The target is a DUF2442 domain-containing protein from Cyanophyceae.

Target sequence: MVGLPDNGQFLEQYQRAIAAAKQASATEPKAVVASYDAASHLIVIRLNSGAVFSFSPDITQGLAGASAEDLAAVEITPSGAGLHWKELDADFSVPGLLGGRFGTRAWMIKLQEQWAGQQAS

Starting minibinder, 71 residues: MKKVETPEEAKKIVEKIRKRNGGASTFVENAEKGDVLAIADLAYIVYKALEPEYDVTYEQIEKLLKKIYLN

Folding the sequences together gives this model.
């Protein structure tokens, strides 16, 4: 049953709720530009604050070992709080990345072991 | 083309994505708390994963996820 009158009212109410939530969260970090810089081999994110952060795909679950073409196909989710790589089936939240979360707990444990091993000498 | 018609079917797909895509867990956790923006982002993630093989729209997926997470 497509095109019911309530369907149009529902969509309008939903879109108003999304706009209000975006306005209320305007001070939270959101991505406005996302790209892959092949020269530096970094994912680069510009935030709504004007700050820029970057991180290595090599430490990031689902991105490690990916081609430059696939890494460049990054998209920002509707709220601006997430990143999506359509060819890699990889998704990450901007707050999570800023907090240093580059994968599952298991992935992060392996990274942390590598960091500790690099300091052990 | 495949279809997704029930919240239960959509939830199974969300759990598959969460298992193979470690970064997606944050969106699911926030959706479980009723975060409407997280639900919209999760619907986008699910829709993009399904669109090559499924006859679905973003609106259909979002509606199903709202039934799961907004009670």
């Amino acid at each position: 049953m497509v095109g019911l009158p309530d369907n149009g009212q529902f969509l309008e109410q939903y879109q108003r709720a999304i706009a209000a939530a975006k306005q209320a969260s305007a001070t939270e970090p959101k991505a406005v530009v996302a790209s892959y810089d092949a020269a530096s081999h970094l994912i680069v994110i510009r935030l709504n604050s004007g700050a820029v952060f970057s991180f290595s795909p090599d430490i990031t679950q689902g991105l490690a070992g990916a081609s430059a073409e696939d890494l460049a196909a990054v998209e920002i989710t509707p709220s601006g709080a997430g990143l999506h790589w359509k060819e890699l089936d990889a998704d990450f939240s901007v707050p999570g990345l800023l907090g240093g979360r580059f994968g599952t707990r298991a992935w992060m444990i392996k990274l942390q072991e590598q960091w500790a091993g690099q300091q052990a000498s | 083309m495949k279809k997704v018609e029930t919240p239960e079917e959509a939830k199974k797909i969300v759990e598959k994505i969460r298992k193979r895509n470690g970064g997606a867990s944050t969106f699911v956790e926030n959706a479980e708390k009723g975060d409407v923006l997280a639900i919209a982002d999760l619907a986008y993630i699910v829709y993009k994963a399904l669109e090559p093989e499924y006859d679905v729209t973003y609106e259909q997926i979002e509606k199903l996820l709202k039934k799961i997470y907004l009670n």

Every structure and binding effect described here is inferred by computation, and none has been measured.

Our first mutant is A24→I, in the binder's second helix, where alanine just grazes the target's D91. Predicted binding stays about the same, so the starting design remains the incumbent, the best so far and the one we build on. Isoleucine does rest more fully against D91, but a hydrocarbon beside a charged residue probably earns little.

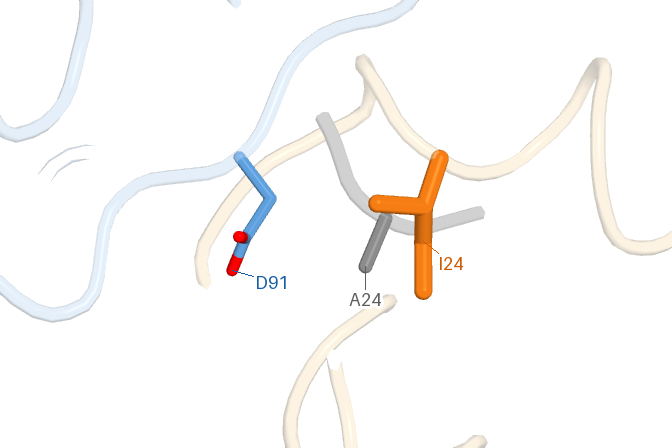
Binder mutation A24→I beside target D91, with the old side chain gray, the new one orange and target residues blue. Only one of the repeated predictions is pictured each time, with dashes for its possible hydrogen bonds; only those that persist from model to model count as bonds in the text.

In the same helix we try G22→P, replacing a glycine that brushes the target's Q61. This mutant is expected to be a far stronger binder, and it becomes the incumbent. Proline sits against the target's T104, while binder V36 and L70 gain contact with target A17 and Y14, respectively. Trading a flexible glycine for a side chain that reaches T104 may help seat the whole binder.

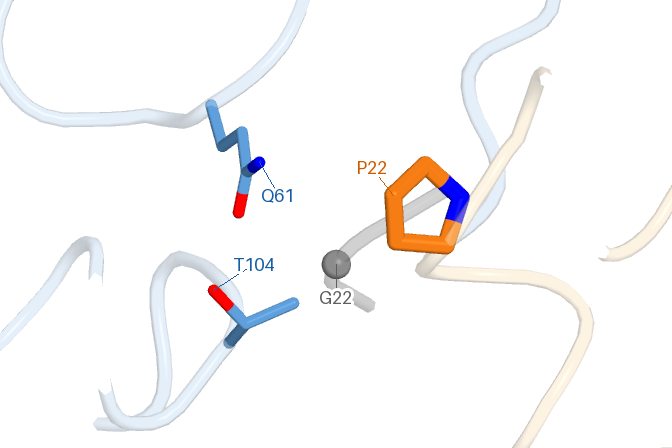
Binder mutation G22→P, with target Q61 and T104.

Now to the third helix, for D41→R. The aspartate nestles against the target's T77 and S79, hydrogen-bonding to both and to the backbone of S79. The mutation is predicted to diminish binding sharply, and we drop it. The model can no longer place the binder reliably. A long, positive arginine presumably cannot stand in for a short carboxylate that accepts hydrogen bonds.

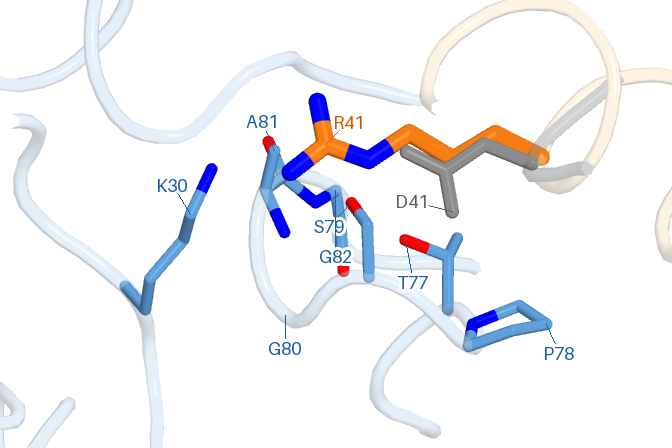
D41→R laid onto the incumbent's pose, with the target's stretch from T77 to G82.

A turn earlier, L37→V shortens a leucine that lies against the target's A21 and S79. By the model, this mutant is much less likely to bind, so leucine stays. There is no trustworthy complex to inspect, but valine has less reach and is less comfortable in a helix, and either could matter.

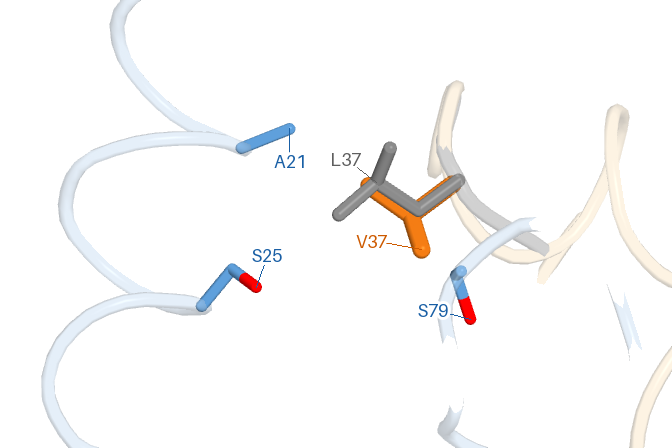
L37→V laid onto the incumbent's pose, with target A21, S25 and S79.

Back in the second helix, G23→P replaces a glycine in faint contact with the target's D91. It is expected to hurt badly, and we keep the glycine. Proline meets the target's F92, but binder N21 loses its packing against target D89 and its hydrogen bond to the D91 backbone. A rigid ring here probably distorts the neighbouring loop that carries N21.

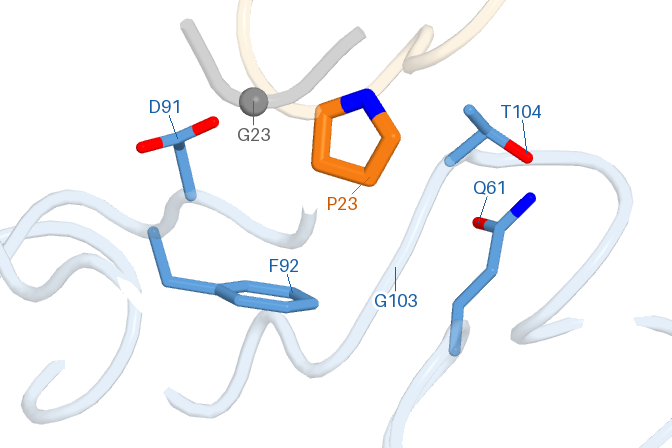
Binder mutation G23→P, with target residues including D91 and F92.

With P22→Y we exchange the proline that rests on the target's T104. Predicted binding is essentially unchanged, so proline stays. Tyrosine touches target F92, G103 and T104 and hydrogen-bonds to the G103 backbone, while contacts elsewhere are both gained and lost. The tie suggests that what matters is something these residues share, such as reaching T104 or being less flexible than glycine.

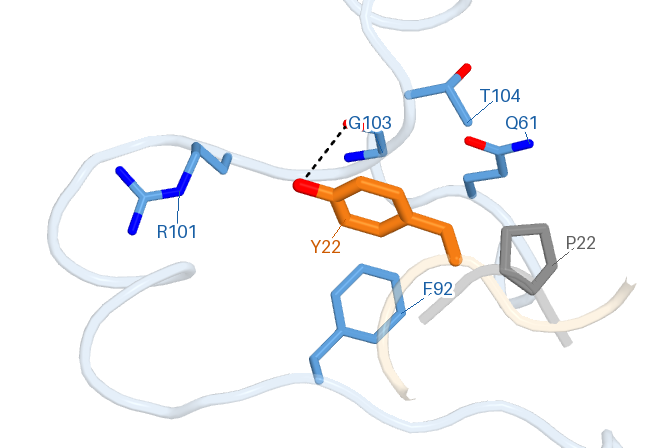
Binder mutation P22→Y, with target residues including F92, G103 and T104.

Next is I45→R, in the third helix, where isoleucine leans on the target's D91. The mutant is far inferior by the score and is set aside. Arginine makes a salt bridge to D91 and touches target H84, but binder Y44 and K48 both lose their contact with that histidine. The new charge pair seems to come at the price of displacing its neighbours.

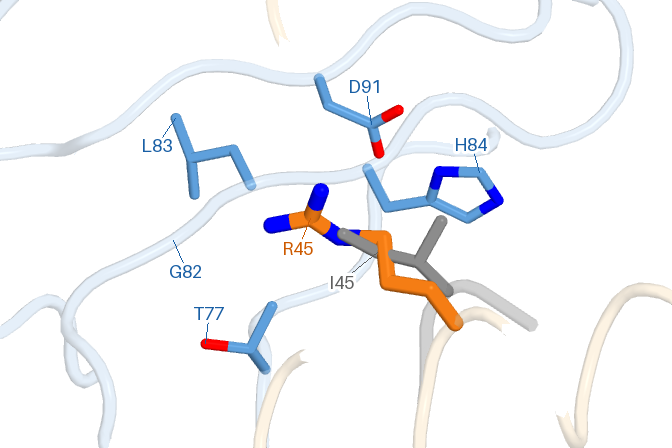
Binder mutation I45→R, with target residues including H84 and D91.

Along the same helix, K48→H replaces a lysine that forms a salt bridge with the target's E75, lies against H84 and sits near the positive K86. The model sees little difference, and lysine stays. Histidine keeps only the H84 contact, so losing an attraction may be roughly offset by losing a repulsion.

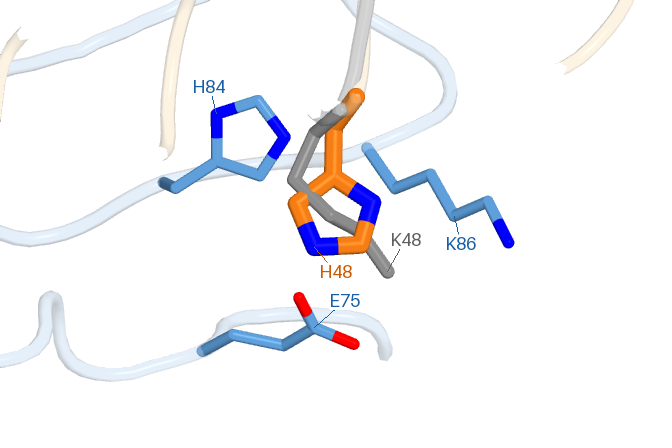
Binder mutation K48→H, with target E75, H84 and K86.

Consider D41→L, at the aspartate that hydrogen-bonds to the target's T77 and S79. We expect a much weaker binder, and the incumbent holds. No dependable binding arrangement emerges. Leucine branches much as aspartate does, but its side chain cannot hydrogen-bond, so filling the space is apparently not enough.

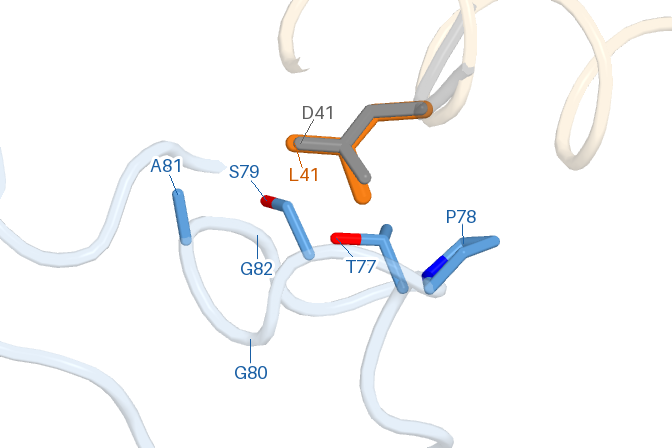
D41→L laid onto the incumbent's pose, with target T77 through G82.

I45→Y puts an aromatic ring in place of the isoleucine beside the target's D91. This is predicted to diminish binding, and we keep isoleucine. Tyrosine reaches target T77, H84 and D91 and hydrogen-bonds to the L83 backbone, but binder N21 loses contacts with target D89 and A90. As with arginine, a bigger side chain seems to make its own contacts at the expense of others.

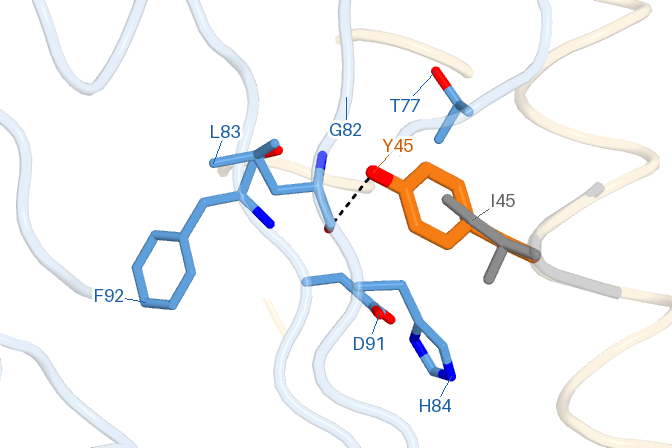
Binder mutation I45→Y, with target residues including T77, L83, H84 and D91.

D41→N turns the carboxylate facing the target's T77 and S79 into an amide of nearly the same size. Binding is far less likely, by the model, so aspartate stays. Once more the binder's placement is uncertain. Asparagine removes the charge and swaps an acceptor oxygen for a donor group. Together with arginine and leucine, it suggests that this target loop wants a carboxylate for its hydroxyls and backbone.

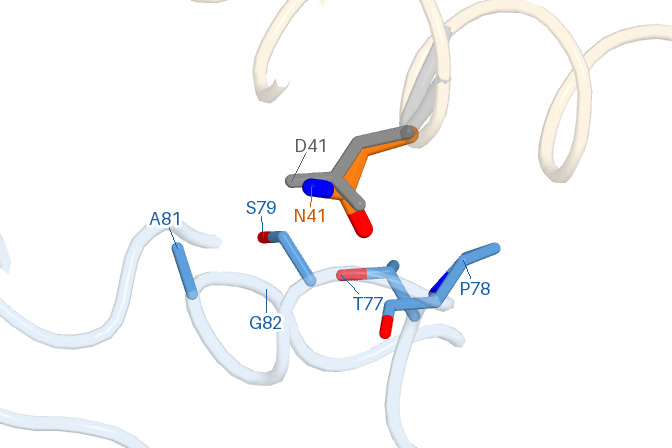
D41→N laid onto the incumbent's pose, with target residues including T77 and S79.

Still in the third helix, Y44→F removes a hydroxyl. The tyrosine hydrogen-bonds to the target's E75 and lies across E75, T77, P78 and H84. The mutation is predicted to boost binding, and it joins P22 in a new incumbent. Phenylalanine gives up the hydrogen bond but keeps the packing, and binder K48 is no longer close to target K86. Perhaps the bond never repaid the cost of stripping water from the hydroxyl and its partner.

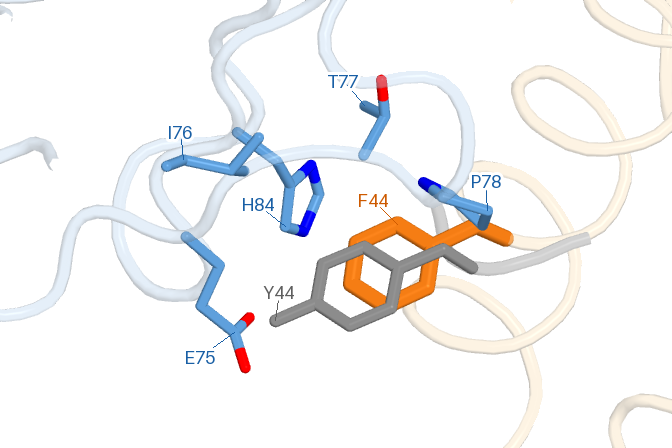
Binder mutation Y44→F, with target E75 through P78 and H84.

F44→L then swaps that ring, spread over the target's E75, T77, P78 and H84, for a smaller aliphatic group. The result is expected to be a weaker binder, so phenylalanine remains. Leucine holds only T77 and P78, and binder V36 and K66 lose touch with target A17 and Y14. It probably takes a broad ring to span this patch.

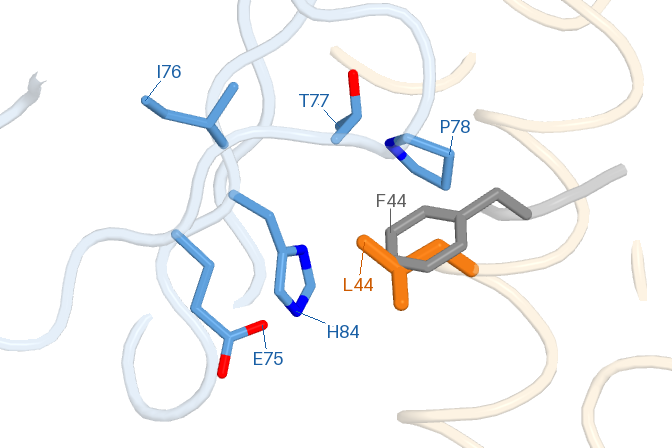
Binder mutation F44→L, with target E75 through P78 and H84.

In the second helix, F27→Y adds a hydroxyl to a ring that sits against the target's G82, F92 and S93. It is expected to hurt a great deal, and we discard it. The model finds no convincing way to dock this mutant. A plausible reading is that the ring fits snugly, leaving a hydroxyl neither room nor a partner.

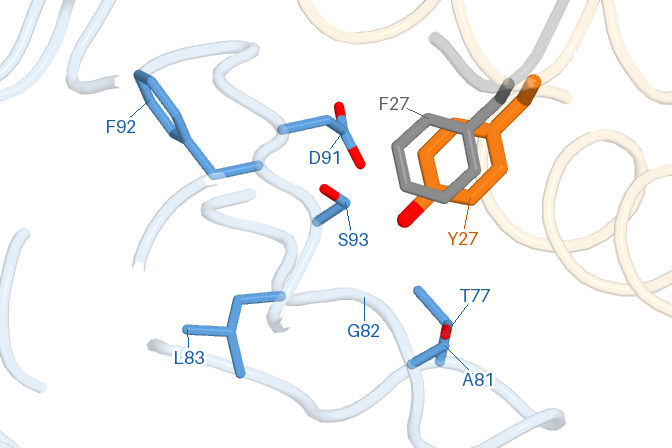
Binder mutation F27→Y, with target residues including G82, F92 and S93.

A40→Q lengthens a third-helix alanine that only skims the target's P78. The mutant is level with the incumbent by the score and is not kept. Glutamine makes glancing contact with target Y14, I18 and P78, apparently too light to matter.

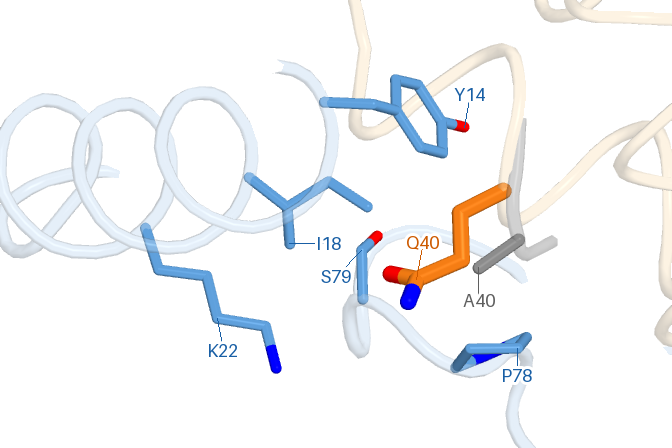
Binder mutation A40→Q, with target residues including Y14, I18 and P78.

In the loop after the third helix, P52→D changes a proline that has no lasting contact with the target. This one is expected to help, and the incumbent now carries P22, F44 and D52. Aspartate forms a salt bridge with the target's K86, and binder E51 settles against that lysine too. These gains seem to outweigh the like charges brought together, binder D52 near target E87 and binder K48 near target K86.

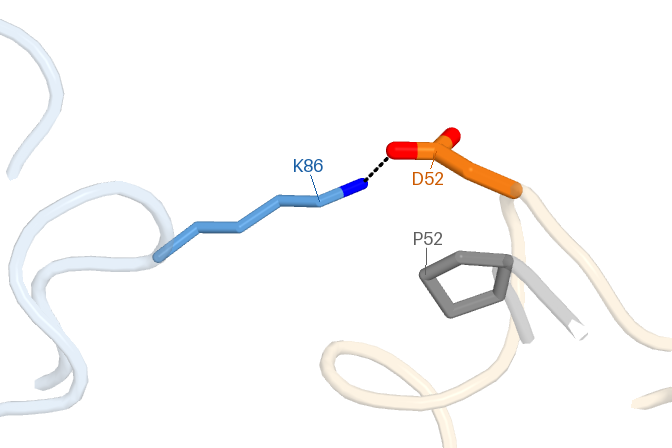
Binder mutation P52→D, with target K86.

On this background we revisit A40→Q, with alanine still at the fringe of the target's P78. Again predicted binding hardly moves, and alanine stays. Glutamine now rests against target I18 and P78, and binder V36 and E62 engage target Y14, the latter with a hydrogen bond. The contacts do not explain why no benefit follows.

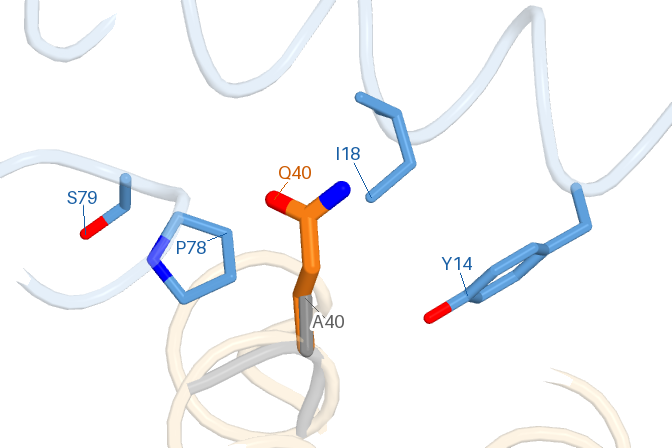
A40→Q with the old binder laid onto the new pose, beside target Y14, I18, P78 and S79.

E62→L is in the fourth helix. This glutamate hydrogen-bonds to the target's Y14 in the starting design but has no regular partner on the target in the incumbent. The mutation is expected neither to help nor to hurt, and we leave it out. Leucine finds no consistent contact either, which probably accounts for the tie.

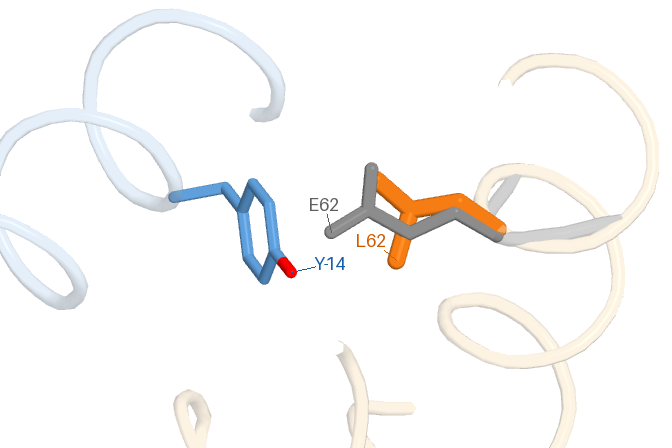
E62→L with the old binder laid onto the new pose, beside target Y14.

We also return to A24→I, where alanine still lightly touches the target's D91. The mutant is about as likely to bind as the incumbent, by the model, so alanine remains. Isoleucine again presses closer to D91, while binder N21 loses its hydrogen bond to that residue's backbone. Fuller contact here seems to offer no net gain in either background.

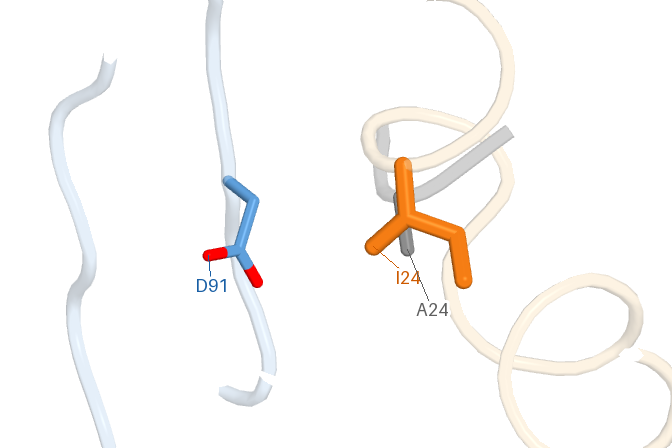
Binder mutation A24→I, with target D91.

The best design overall therefore carries G22→P, Y44→F and P52→D. It is expected to be a far stronger binder than the start, and its interface is modelled with confidence.

Final sequence: MKKVETPEEAKKIVEKIRKRNPGASTFVENAEKGDVLAIADLAFIVYKALEDEYDVTYEQIEKLLKKIYLN

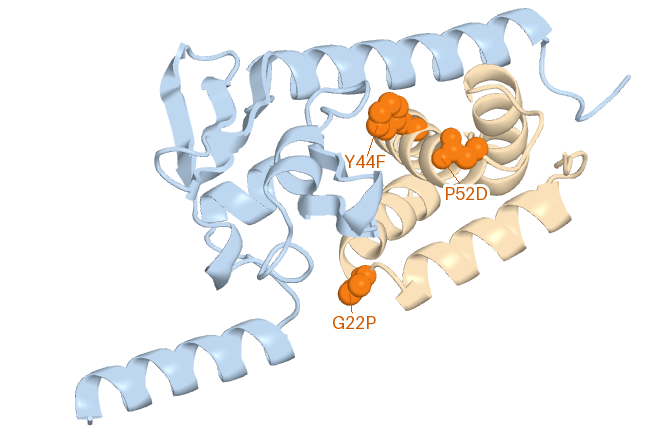
The whole final complex, with the target pale blue, the binder pale orange and the side chains that differ from the start as orange spheres.

So what does this target want? The predictions favor an aspartate at binder position 41 for the target's T77 and S79, a phenylalanine at 27 against target G82, F92 and S93, and a leucine at 37 beside target S79. They favor another phenylalanine at 44, spanning target E75, T77, P78 and H84, and a compact isoleucine at 45 next to target D91. Around that core, they prefer proline or tyrosine to glycine at 22, within reach of target T104, and an aspartate at 52 to pair with target K86. Binder R20 and N21 also hold the target's D89 to D91 stretch in the model, though no mutant tests them directly.

The substitutions tried at binder positions 24, 40, 48 and 62 make little predicted difference. What the predictions argue against is removing the carboxylate at 41, adding a hydroxyl at 27, shrinking 37 or 44, enlarging 45, or putting proline at 23. On this surface, a new salt bridge or hydrogen bond is not expected to be enough if the side chain that makes it unseats its neighbours.